# Designing a minibinder against a Leptospira protein

The target is the dinitrogenase iron-molybdenum cofactor biosynthesis domain-containing protein from Leptospira.

Target sequence: MPILVTIRPRHKINTKELQLFIKTENLTNISISKFQILFFAIDQQKQILIPEDRKTPELICSIEKKIQPNVIIKCHVGPFTYTNLWSSIQIQSISFTTEDQIRHVISEADLDDVTVWL

Starting binder sequence: MSIEEIEEKYFEFLDSYMDYEDEVRKYDRELAAKGLSGFGSYEKNPKVRKAFEKLAKKAYDLIQAADKMDEKQAKLLEERKKNFIRILKKL

Here is the predicted structure of the unmutated complex.
């Protein structure tokens, strides 16, 4: 597995606010860059939620900085506020660029191999 | 104890778990760099041991708080309890 992404939502009871802590580790022997996670929040009725200050549901965590082999990068995402209570987060994609300028996209079928939820 | 206080202990536990995993990964890489993968002892590495001790204390504090929850609190925090148990099983 080329990367390991640890995702910790800060989900307080009965709050419409979403905050995430994301930790990404480069497990390869080459540098990666332009790391990106696309995700959205879902309510209990499985409906995709749009944050109050946005027109689309997609949330993006981007790390432009080069991530050297075996380096861990941490970032905080949010807060985002919704009009309705959210219940879970769904990752749409994880992508990054390797040193050879090839863009890699980790598809939905492979996300469980590279993600850890806390 | 209030739900807010229990939630804070839960998030403190999660933070300490991440810190522990960071130290374990660093130590594993140190061993691999020396050709010693699989021959180390986490108990002998001071940083890993210290991080585990903090993690164990946070887990204990959370268990004590959870044992005192009433039925209403336990229902509201059911998913957090499941996640806590899941993480403990990895230790």
């Amino acid at each position: 597995m080329p990367i390991l992404v640890t995702i910790r939502p800060r989900h307080k009871i009965n709050t419409k606010e979403l905050q995430l802590f994301i930790k990404t580790e480069n497990l390869t022997n080459i540098s990666i860059s332009k790391f990106q996670i696309l995700f959205f929040a879902i309510d209990q009725q499985k409906q995709i939620l749009i944050p109050e200050d946005r027109k689309t549901p997609e949330l993006i965590c981007s790390i432009e900085k080069k991530i050297q082999p075996n380096v861990i990068i941490k970032c905080h995402v949010g807060p985002f506020t919704y009009t309705n209570l959210w219940s879970s987060i769904q990752i749409q994609s994880i992508s990054f660029t390797t040193e050879d300028q090839i863009r890699h996209v980790i598809s939905e079928a492979d996300l469980d191999d590279v993600t850890v939820w806390l | 104890m209030s739900i807010e206080e229990i939630e804070e202990k839960y998030f403190e536990f999660l933070d300490s778990y991440m810190d522990y995993e960071d130290e374990v990964r660093k130590y594993d890489r140190e061993l691999a760099a020396k050709g010693l993968s699989g021959f180390g002892s986490y108990e002998k590495n001071p940083k890993v041991r210290k991080a585990f001790e903090k993690l164990a204390k946070k887990a204990y504090d959370l268990i004590q708080a959870a044992d005192k929850m009433d039925e209403k609190q336990a229902k509201l925090l059911e998913e957090r309890k499941k996640n806590f148990i899941r993480i403990l099983k990895k230790l």

All structures and binding changes here are a computer model's predictions for each variant, not measurements.

## Step 1

Problem: What do Phe11Met, Asp15Thr and Arg86Lys do to the starting binder?

Solution: They are predicted to be harmful, so the starting design remains the incumbent, the best so far and the basis for the next step. In it, Phe11 rests against target Arg10, Asp15 forms a salt bridge with target Arg8, and Arg86 hydrogen-bonds to the backbone of target Trp117. The variant cannot be placed reliably, perhaps partly because neutral threonine cannot pair charges with arginine.

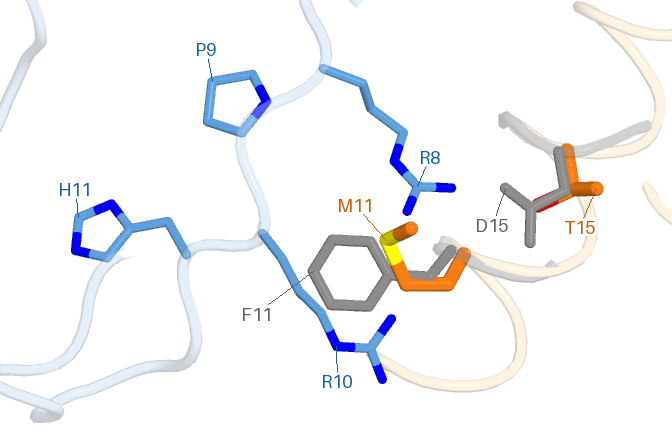
Phe11Met and Asp15Thr are overlaid on the incumbent's pose near target Arg8 and Arg10, with old side chains gray, new ones orange and target residues blue. Dashes in these pictures mark polar contacts in a single prediction; the text counts only contacts that most of the models share.

## Step 2

Problem: How does the binder fare with Glu8Gln, Asp22Lys and Arg86Leu?

Solution: This set is predicted to be harmful. The incumbent's Glu8 pairs with target Arg10, and its Asp22 with target Lys23 and Lys74. No dependable pose emerges for the variant, but lysine at position 22 would face like charges, and a leucine side chain cannot hydrogen-bond to target Trp117.

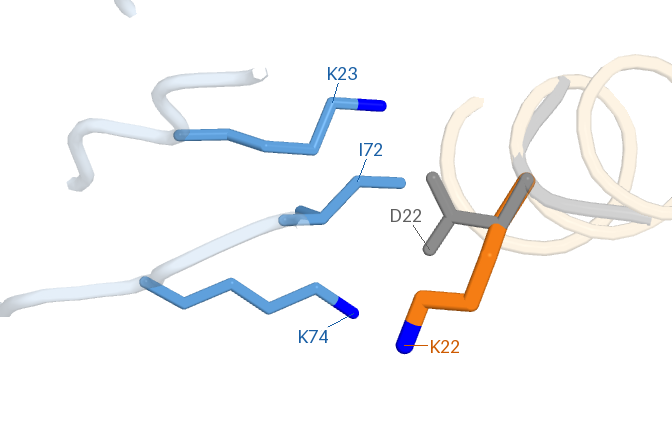
Asp22Lys is overlaid on the incumbent's pose beside target Lys23, Ile72 and Lys74.

## Step 3

Problem: What follows from Glu7Asp, Glu8Tyr and Leu14Phe in helix 1?

Solution: The predicted effect is harmful. Binder Glu7 originally lies against target Lys12 and Ile13, bonding to the latter's backbone, while binder Leu14 touches target Arg8. The new contacts are uncertain. Shorter reach at position 7, lost charge at 8 or added bulk at 14 could each contribute.

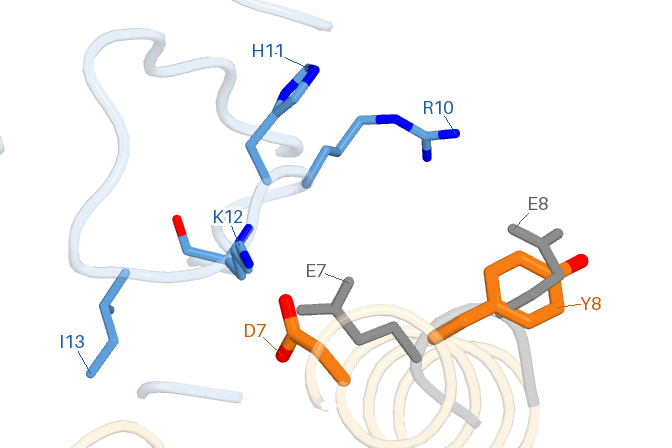
Glu7Asp and Glu8Tyr appear with target Arg10 through Ile13.

## Step 4

Problem: What if helix 3 takes Arg80Trp, Arg86Trp and Lys90Trp?

Solution: Together the tryptophans are predicted to be harmful. Binder Arg80 and Arg86 bond to the backbone of target His11 and Trp117, respectively, while binder Lys90 has no lasting partner. The variant's placement is unresolved; rigid rings may be unable to reach where the flexible arginines do.

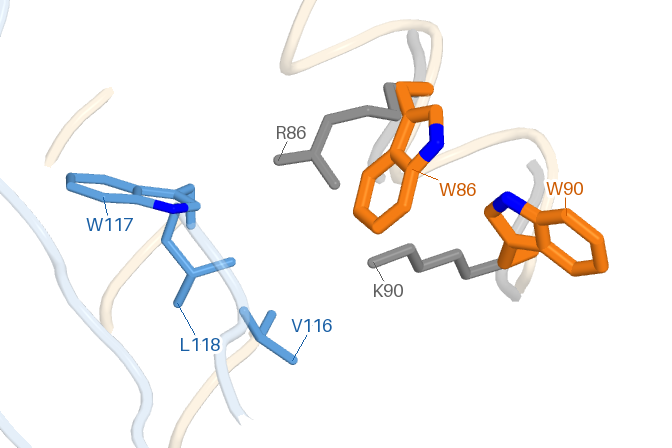
Arg86Trp and Lys90Trp are overlaid on the incumbent's pose near target Val116, Trp117 and Leu118.

## Step 5

Problem: How do Met18Tyr, Asn83Ser and Ile87Leu compare with the incumbent?

Solution: They are predicted to be harmful. Binder Met18 nestles among target Arg8, Phe21 and Leu118, whereas binder Asn83 and Ile87 only graze that leucine. Tyrosine may fit poorly where methionine can bend, though there is no trustworthy pose to confirm it.

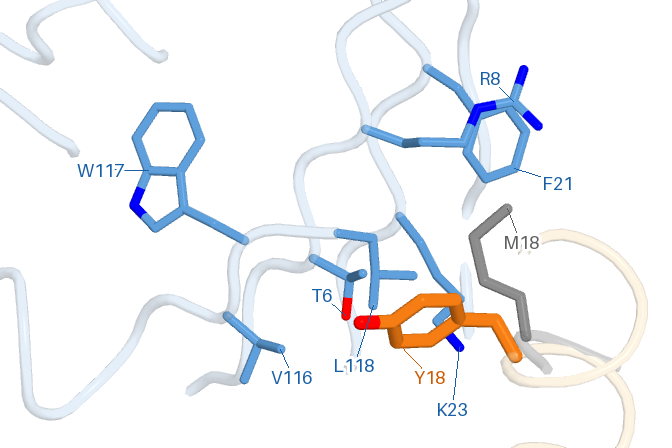
Met18Tyr is overlaid on the incumbent's pose among target Arg8, Phe21 and Leu118.

## Step 6

Problem: What comes of Glu7Ile, Glu8Phe and Asp15Ser?

Solution: The combination is predicted to be harmful. It removes the binder acids that engage target Ile13, Arg10 and Arg8, and no clear arrangement replaces those contacts. Losing negative charge opposite such a basic surface is a plausible cause.

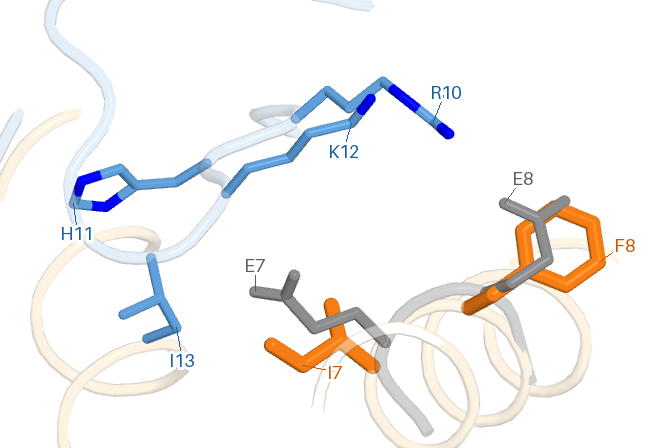
Glu7Ile and Glu8Phe are overlaid on the incumbent's pose along target Arg10 through Ile13.

## Step 7

Problem: Where do Asp15Asn, Met18Gln and Arg25Lys leave the design?

Solution: These mutations are predicted to be harmful. Binder Arg25 lies against target Glu25 in a salt bridge, which lysine could in principle keep. However, Asn15 offers target Arg8 no charge, and Gln18 brings a polar group toward target Phe21 and Leu118. Without a reliable pose, the cause stays open.

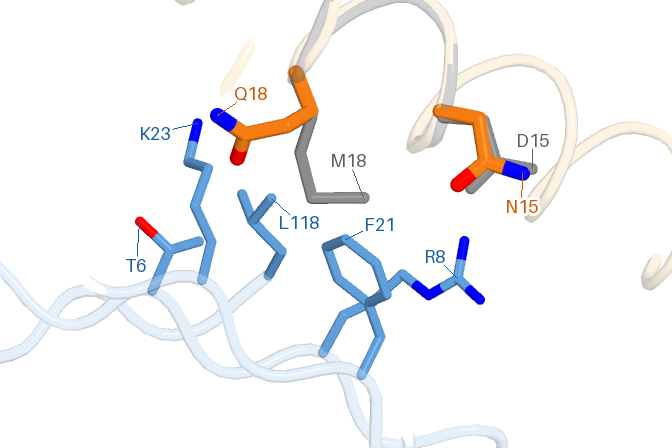
Met18Gln and Asp15Asn are overlaid on the incumbent's pose near target Arg8, Phe21 and Leu118.

## Step 8

Problem: What happens with Glu21Asp, Arg29Asn and Arg80Lys?

Solution: They are predicted to be very helpful, and all three enter the new incumbent. In helix 1, Glu21 only brushes target Lys23, but the shorter Asp21 forms a salt bridge with it. Binder Asn29 trades arginine's salt bridge with target Glu25 for a hydrogen bond, and still touches target Asn70 without bonding to it. In helix 3, Lys80 keeps the backbone bond to target His11.

Binder Phe11 also gains contact with target His11 and Lys12. A better-placed acid and closer loop packing may explain the gain, but no single mutation can be credited.

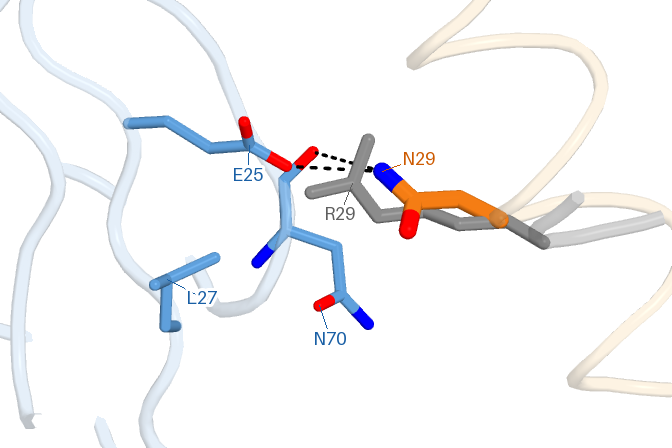
Arg29Asn appears with target Glu25, Leu27 and Asn70.

## Step 9

Problem: How does this incumbent respond to Glu7Asn, Asp15Leu and Asp22Ser?

Solution: The change is predicted to be very harmful. It strips the binder of acids facing target Lys12, Arg8, Lys23 and Lys74. The variant has no convincing pose, possibly because so much complementary charge disappears at once.

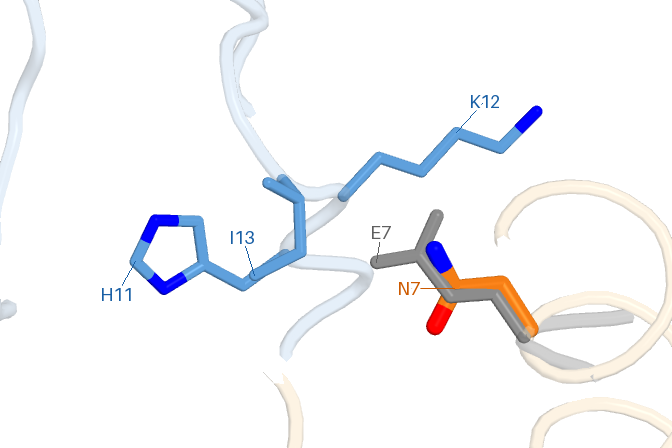
Glu7Asn is overlaid on the incumbent's pose beside target His11, Lys12 and Ile13.

## Step 10

Problem: What is the effect of Phe11Glu, Leu14Asp and Asn83Met?

Solution: They are predicted to be strongly harmful. The binder shifts, and its residue 11 leaves target Arg10, His11 and Lys12 for target Phe21. Binder Asp14 replaces leucine's packing against target Arg8 and Leu118 with salt bridges to target Arg8 and Arg10 and contact with Phe21. Binder Met83 merely grazes target Arg8.

Despite further new contacts, including binder Asp15 with target His76, binder Glu8 and Asp15 lose their salt bridges. The added acids seem to compete for arginines that already have partners.

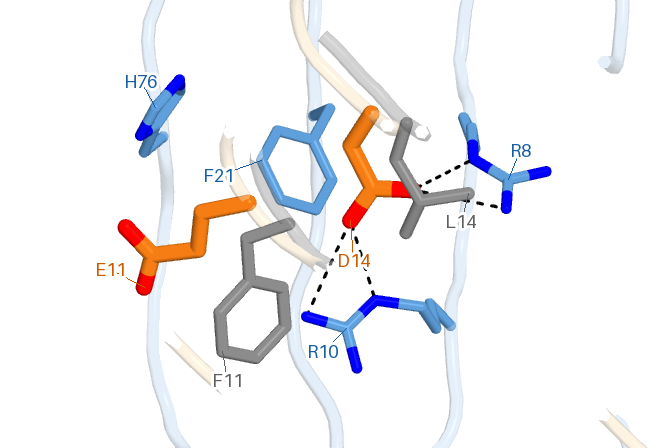
Phe11Glu and Leu14Asp appear near target Arg8, Arg10, Phe21 and His76, with the old binder overlaid on the new pose.

## Step 11

Problem: What do Glu7Asp, Asp21Ser and Asn83Asp bring?

Solution: A very harmful effect is predicted. The new contacts cannot be established, but binder Ser21 lacks the charge to pair with target Lys23, and Asp7 may fall short of the target's Ile13 backbone. Binder Asp83 would also put a charge near nonpolar target Leu118.

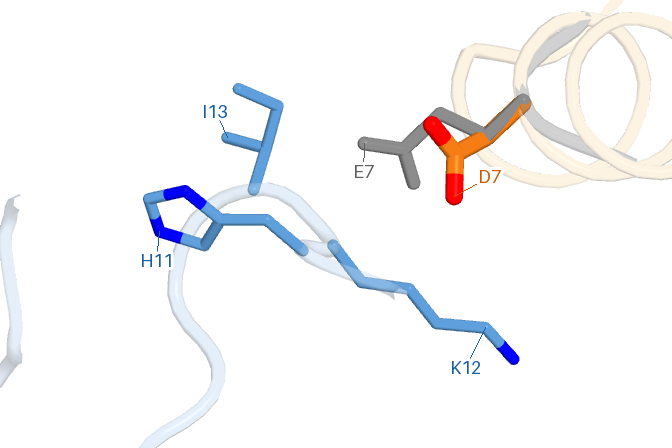
Glu7Asp is overlaid on the incumbent's pose near target His11, Lys12 and Ile13.

## Step 12

Problem: How do Asp21Gln, Asn29Arg and Lys80Tyr turn out?

Solution: They are predicted to be highly harmful. The variant finds no dependable placement. Since binder Arg29 engages target Glu25 and Asn70 in the starting design, suspicion falls more on losing the salt bridge to target Lys23 or the backbone bond to target His11, though neither is isolated.

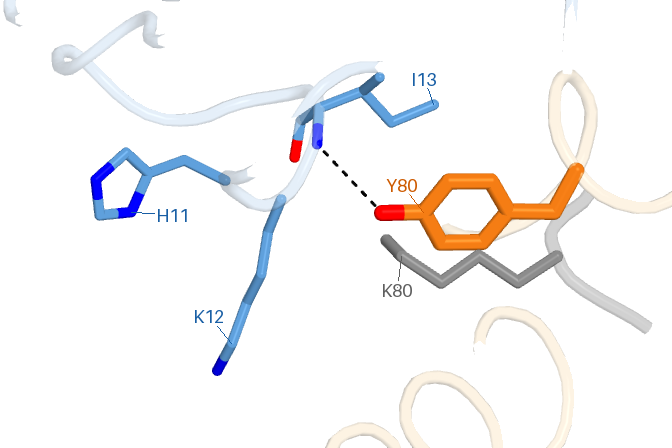
Lys80Tyr appears beside target His11, Lys12 and Ile13.

## Step 13

Problem: What if the binder carries Met18Tyr, Leu76Tyr and Ile87Tyr?

Solution: This trio is predicted to be very harmful. The incumbent's Met18 touches target Arg8, Lys23 and Leu118, its Ile87 also meets that leucine, and its Leu76 skims target Ile13. The variant's pose is uncertain. Crowding at position 18 would fit both this result and step 5.

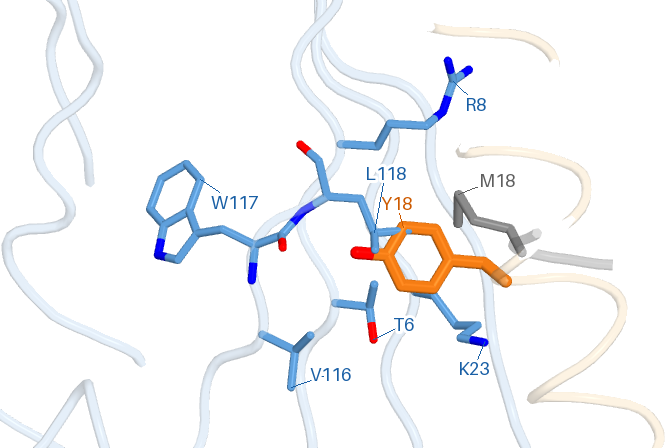
Met18Tyr is overlaid on the incumbent's pose among target Arg8, Lys23 and Leu118.

## Step 14

Problem: What results from Met18His, Asp19Ala and Asp22Glu in helix 1?

Solution: The set is predicted to be strongly harmful. Alanine removes the binder's Asp19 salt bridge with target Lys74, glutamate lengthens the acid facing target Lys23 and Lys74, and histidine replaces pliable methionine with a polar ring. No reliable pose shows which matters most.

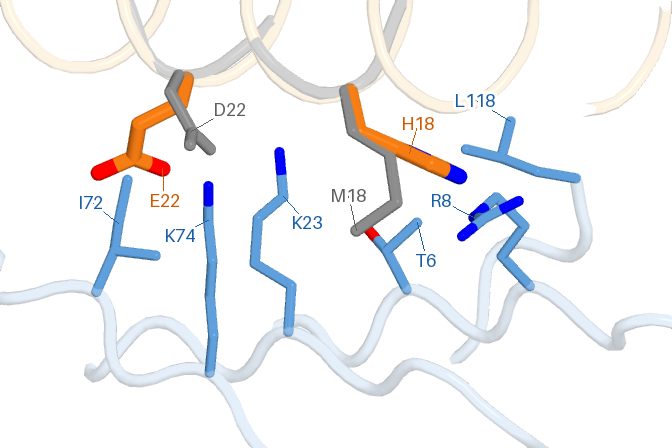
Met18His and Asp22Glu are overlaid on the incumbent's pose near target Arg8, Lys23, Lys74 and Leu118.

## Step 15

Problem: How does the design fare with Asp19Glu, Leu76Asp and Lys80Gln?

Solution: These are predicted to be very harmful. Binder Glu19 keeps the charge facing target Lys74, but Asp76 would bring an acid near hydrophobic target Ile13, and Gln80 may miss the backbone of target His11. This is inference, as the variant's position is unresolved.

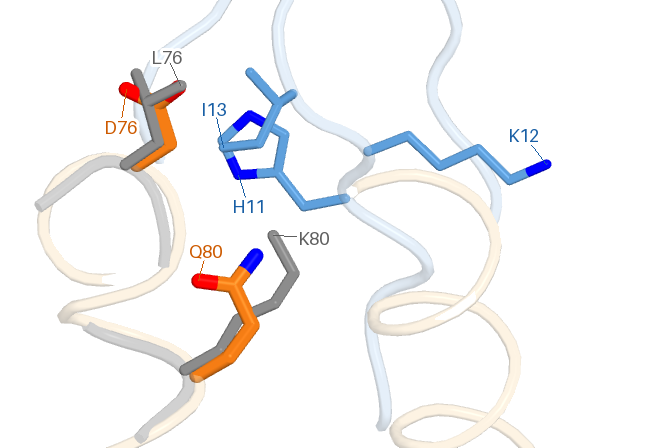
Lys80Gln and Leu76Asp are overlaid on the incumbent's pose beside target His11, Lys12 and Ile13.

## Step 16

Problem: What follows from Asp19Glu, Asp22Thr and Asn29Tyr?

Solution: The mutations are predicted to be helpful, and this variant becomes the incumbent. Binder Tyr29 keeps the hydrogen bond to target Glu25 and the contact with target Asn70, and now also packs against that glutamate. Binder Thr22 hydrogen-bonds to target Lys23 in place of salt bridges to Lys23 and Lys74, while binder Glu19 only brushes target Lys74.

The ring's broader surface may outweigh the lost charge pairs, although its contribution is not isolated. Salt bridges to target Lys74 appear dispensable here.

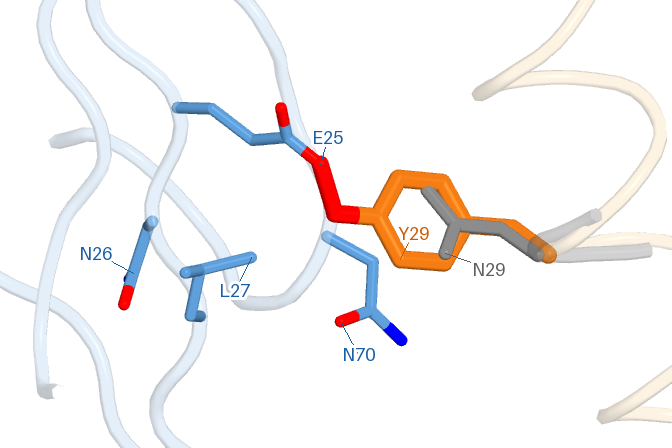
Asn29Tyr appears with target Glu25, Asn26, Leu27 and Asn70.

## Step 17

Problem: What do Phe11Trp, Lys47Glu and Leu77Phe do?

Solution: Their predicted effect is very harmful. Binder Trp11 keeps target Arg10 and His11 but exchanges Lys12 for Pro9, and binder Phe77 loses leucine's contact with target Ile13. Position 47, in helix 2, has no stable partner either way. Binder Glu8 also loses target Lys12, and Leu14 and Ile87 lose target Leu118, suggesting that the larger rings disturb the wider fit.

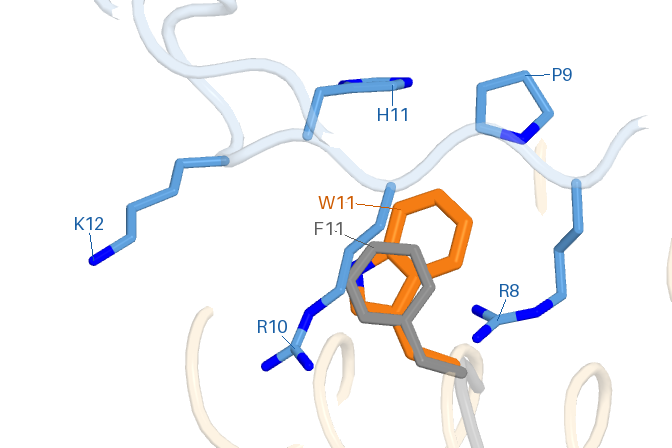
Phe11Trp appears against target Arg8 through Lys12.

## Step 18

Problem: What happens with Ile3Glu, Leu77Asn and Lys90Met?

Solution: They are predicted to be highly harmful. The binder's Leu77 packing and faint Ile3 contact with target Ile13 both vanish, as does Lys90's light touch on target Val116. Binder Glu7, Glu8 and Phe11 all lose contact with target Lys12. Polar replacements beside the target's isoleucine may loosen the hold on this loop.

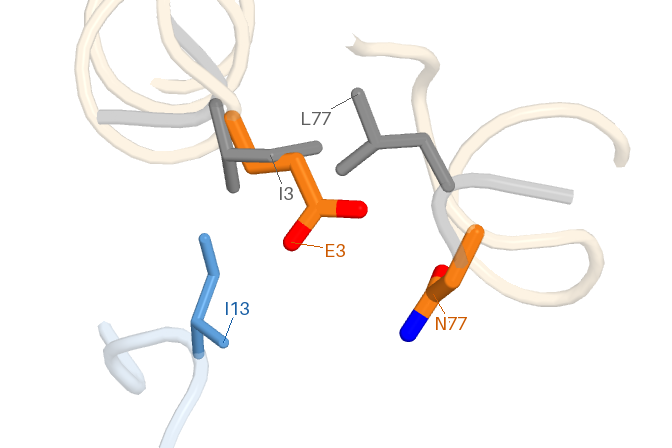
Leu77Asn and Ile3Glu appear with target Ile13.

## The resulting design

The best design comes from step 16 and is predicted to bind far better than the start, with a confidently modelled interface. Relative to the start, it carries Asp19Glu, Glu21Asp, Asp22Thr, Arg29Tyr and Arg80Lys.

Final sequence: MSIEEIEEKYFEFLDSYMEYDTEVRKYDYELAAKGLSGFGSYEKNPKVRKAFEKLAKKAYDLIQAADKMDEKQAKLLEEKKKNFIRILKKL

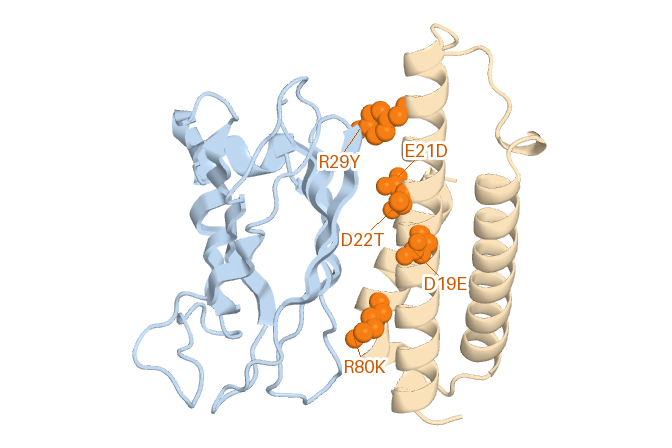
The whole complex shows the target in pale blue and the binder in pale orange, with side chains that differ from the start as orange spheres.

## What this target wants

The predictions favor well-placed acids along binder helix 1: Glu7 at the backbone of target Ile13, Glu8 with target Arg10 and Lys12, Asp15 with target Arg8, and Asp21 with target Lys23. Neutral Thr22 suffices beside that lysine. Farther along, binder Arg25 supplies a positive charge for target Glu25, and Tyr29 adds a hydrogen bond and aromatic packing.

They also favor nonpolar packing between these polar contacts: binder Phe11 against target Arg10 through Lys12, binder Leu77 against target Ile13, and binder Leu14, Tyr17, Met18 and Ile87 around target Leu118. From helix 3, the long, flexible donors Lys80 and Arg86 reach the backbone of target His11 and Trp117.

Because the mutations come in groups, rules for single positions remain tentative. The predictions disfavor sets that remove or shorten the key acids, put polar residues at binder positions 11, 14, 18 or 77, or introduce larger rings at those sites or in place of the helix 3 donors.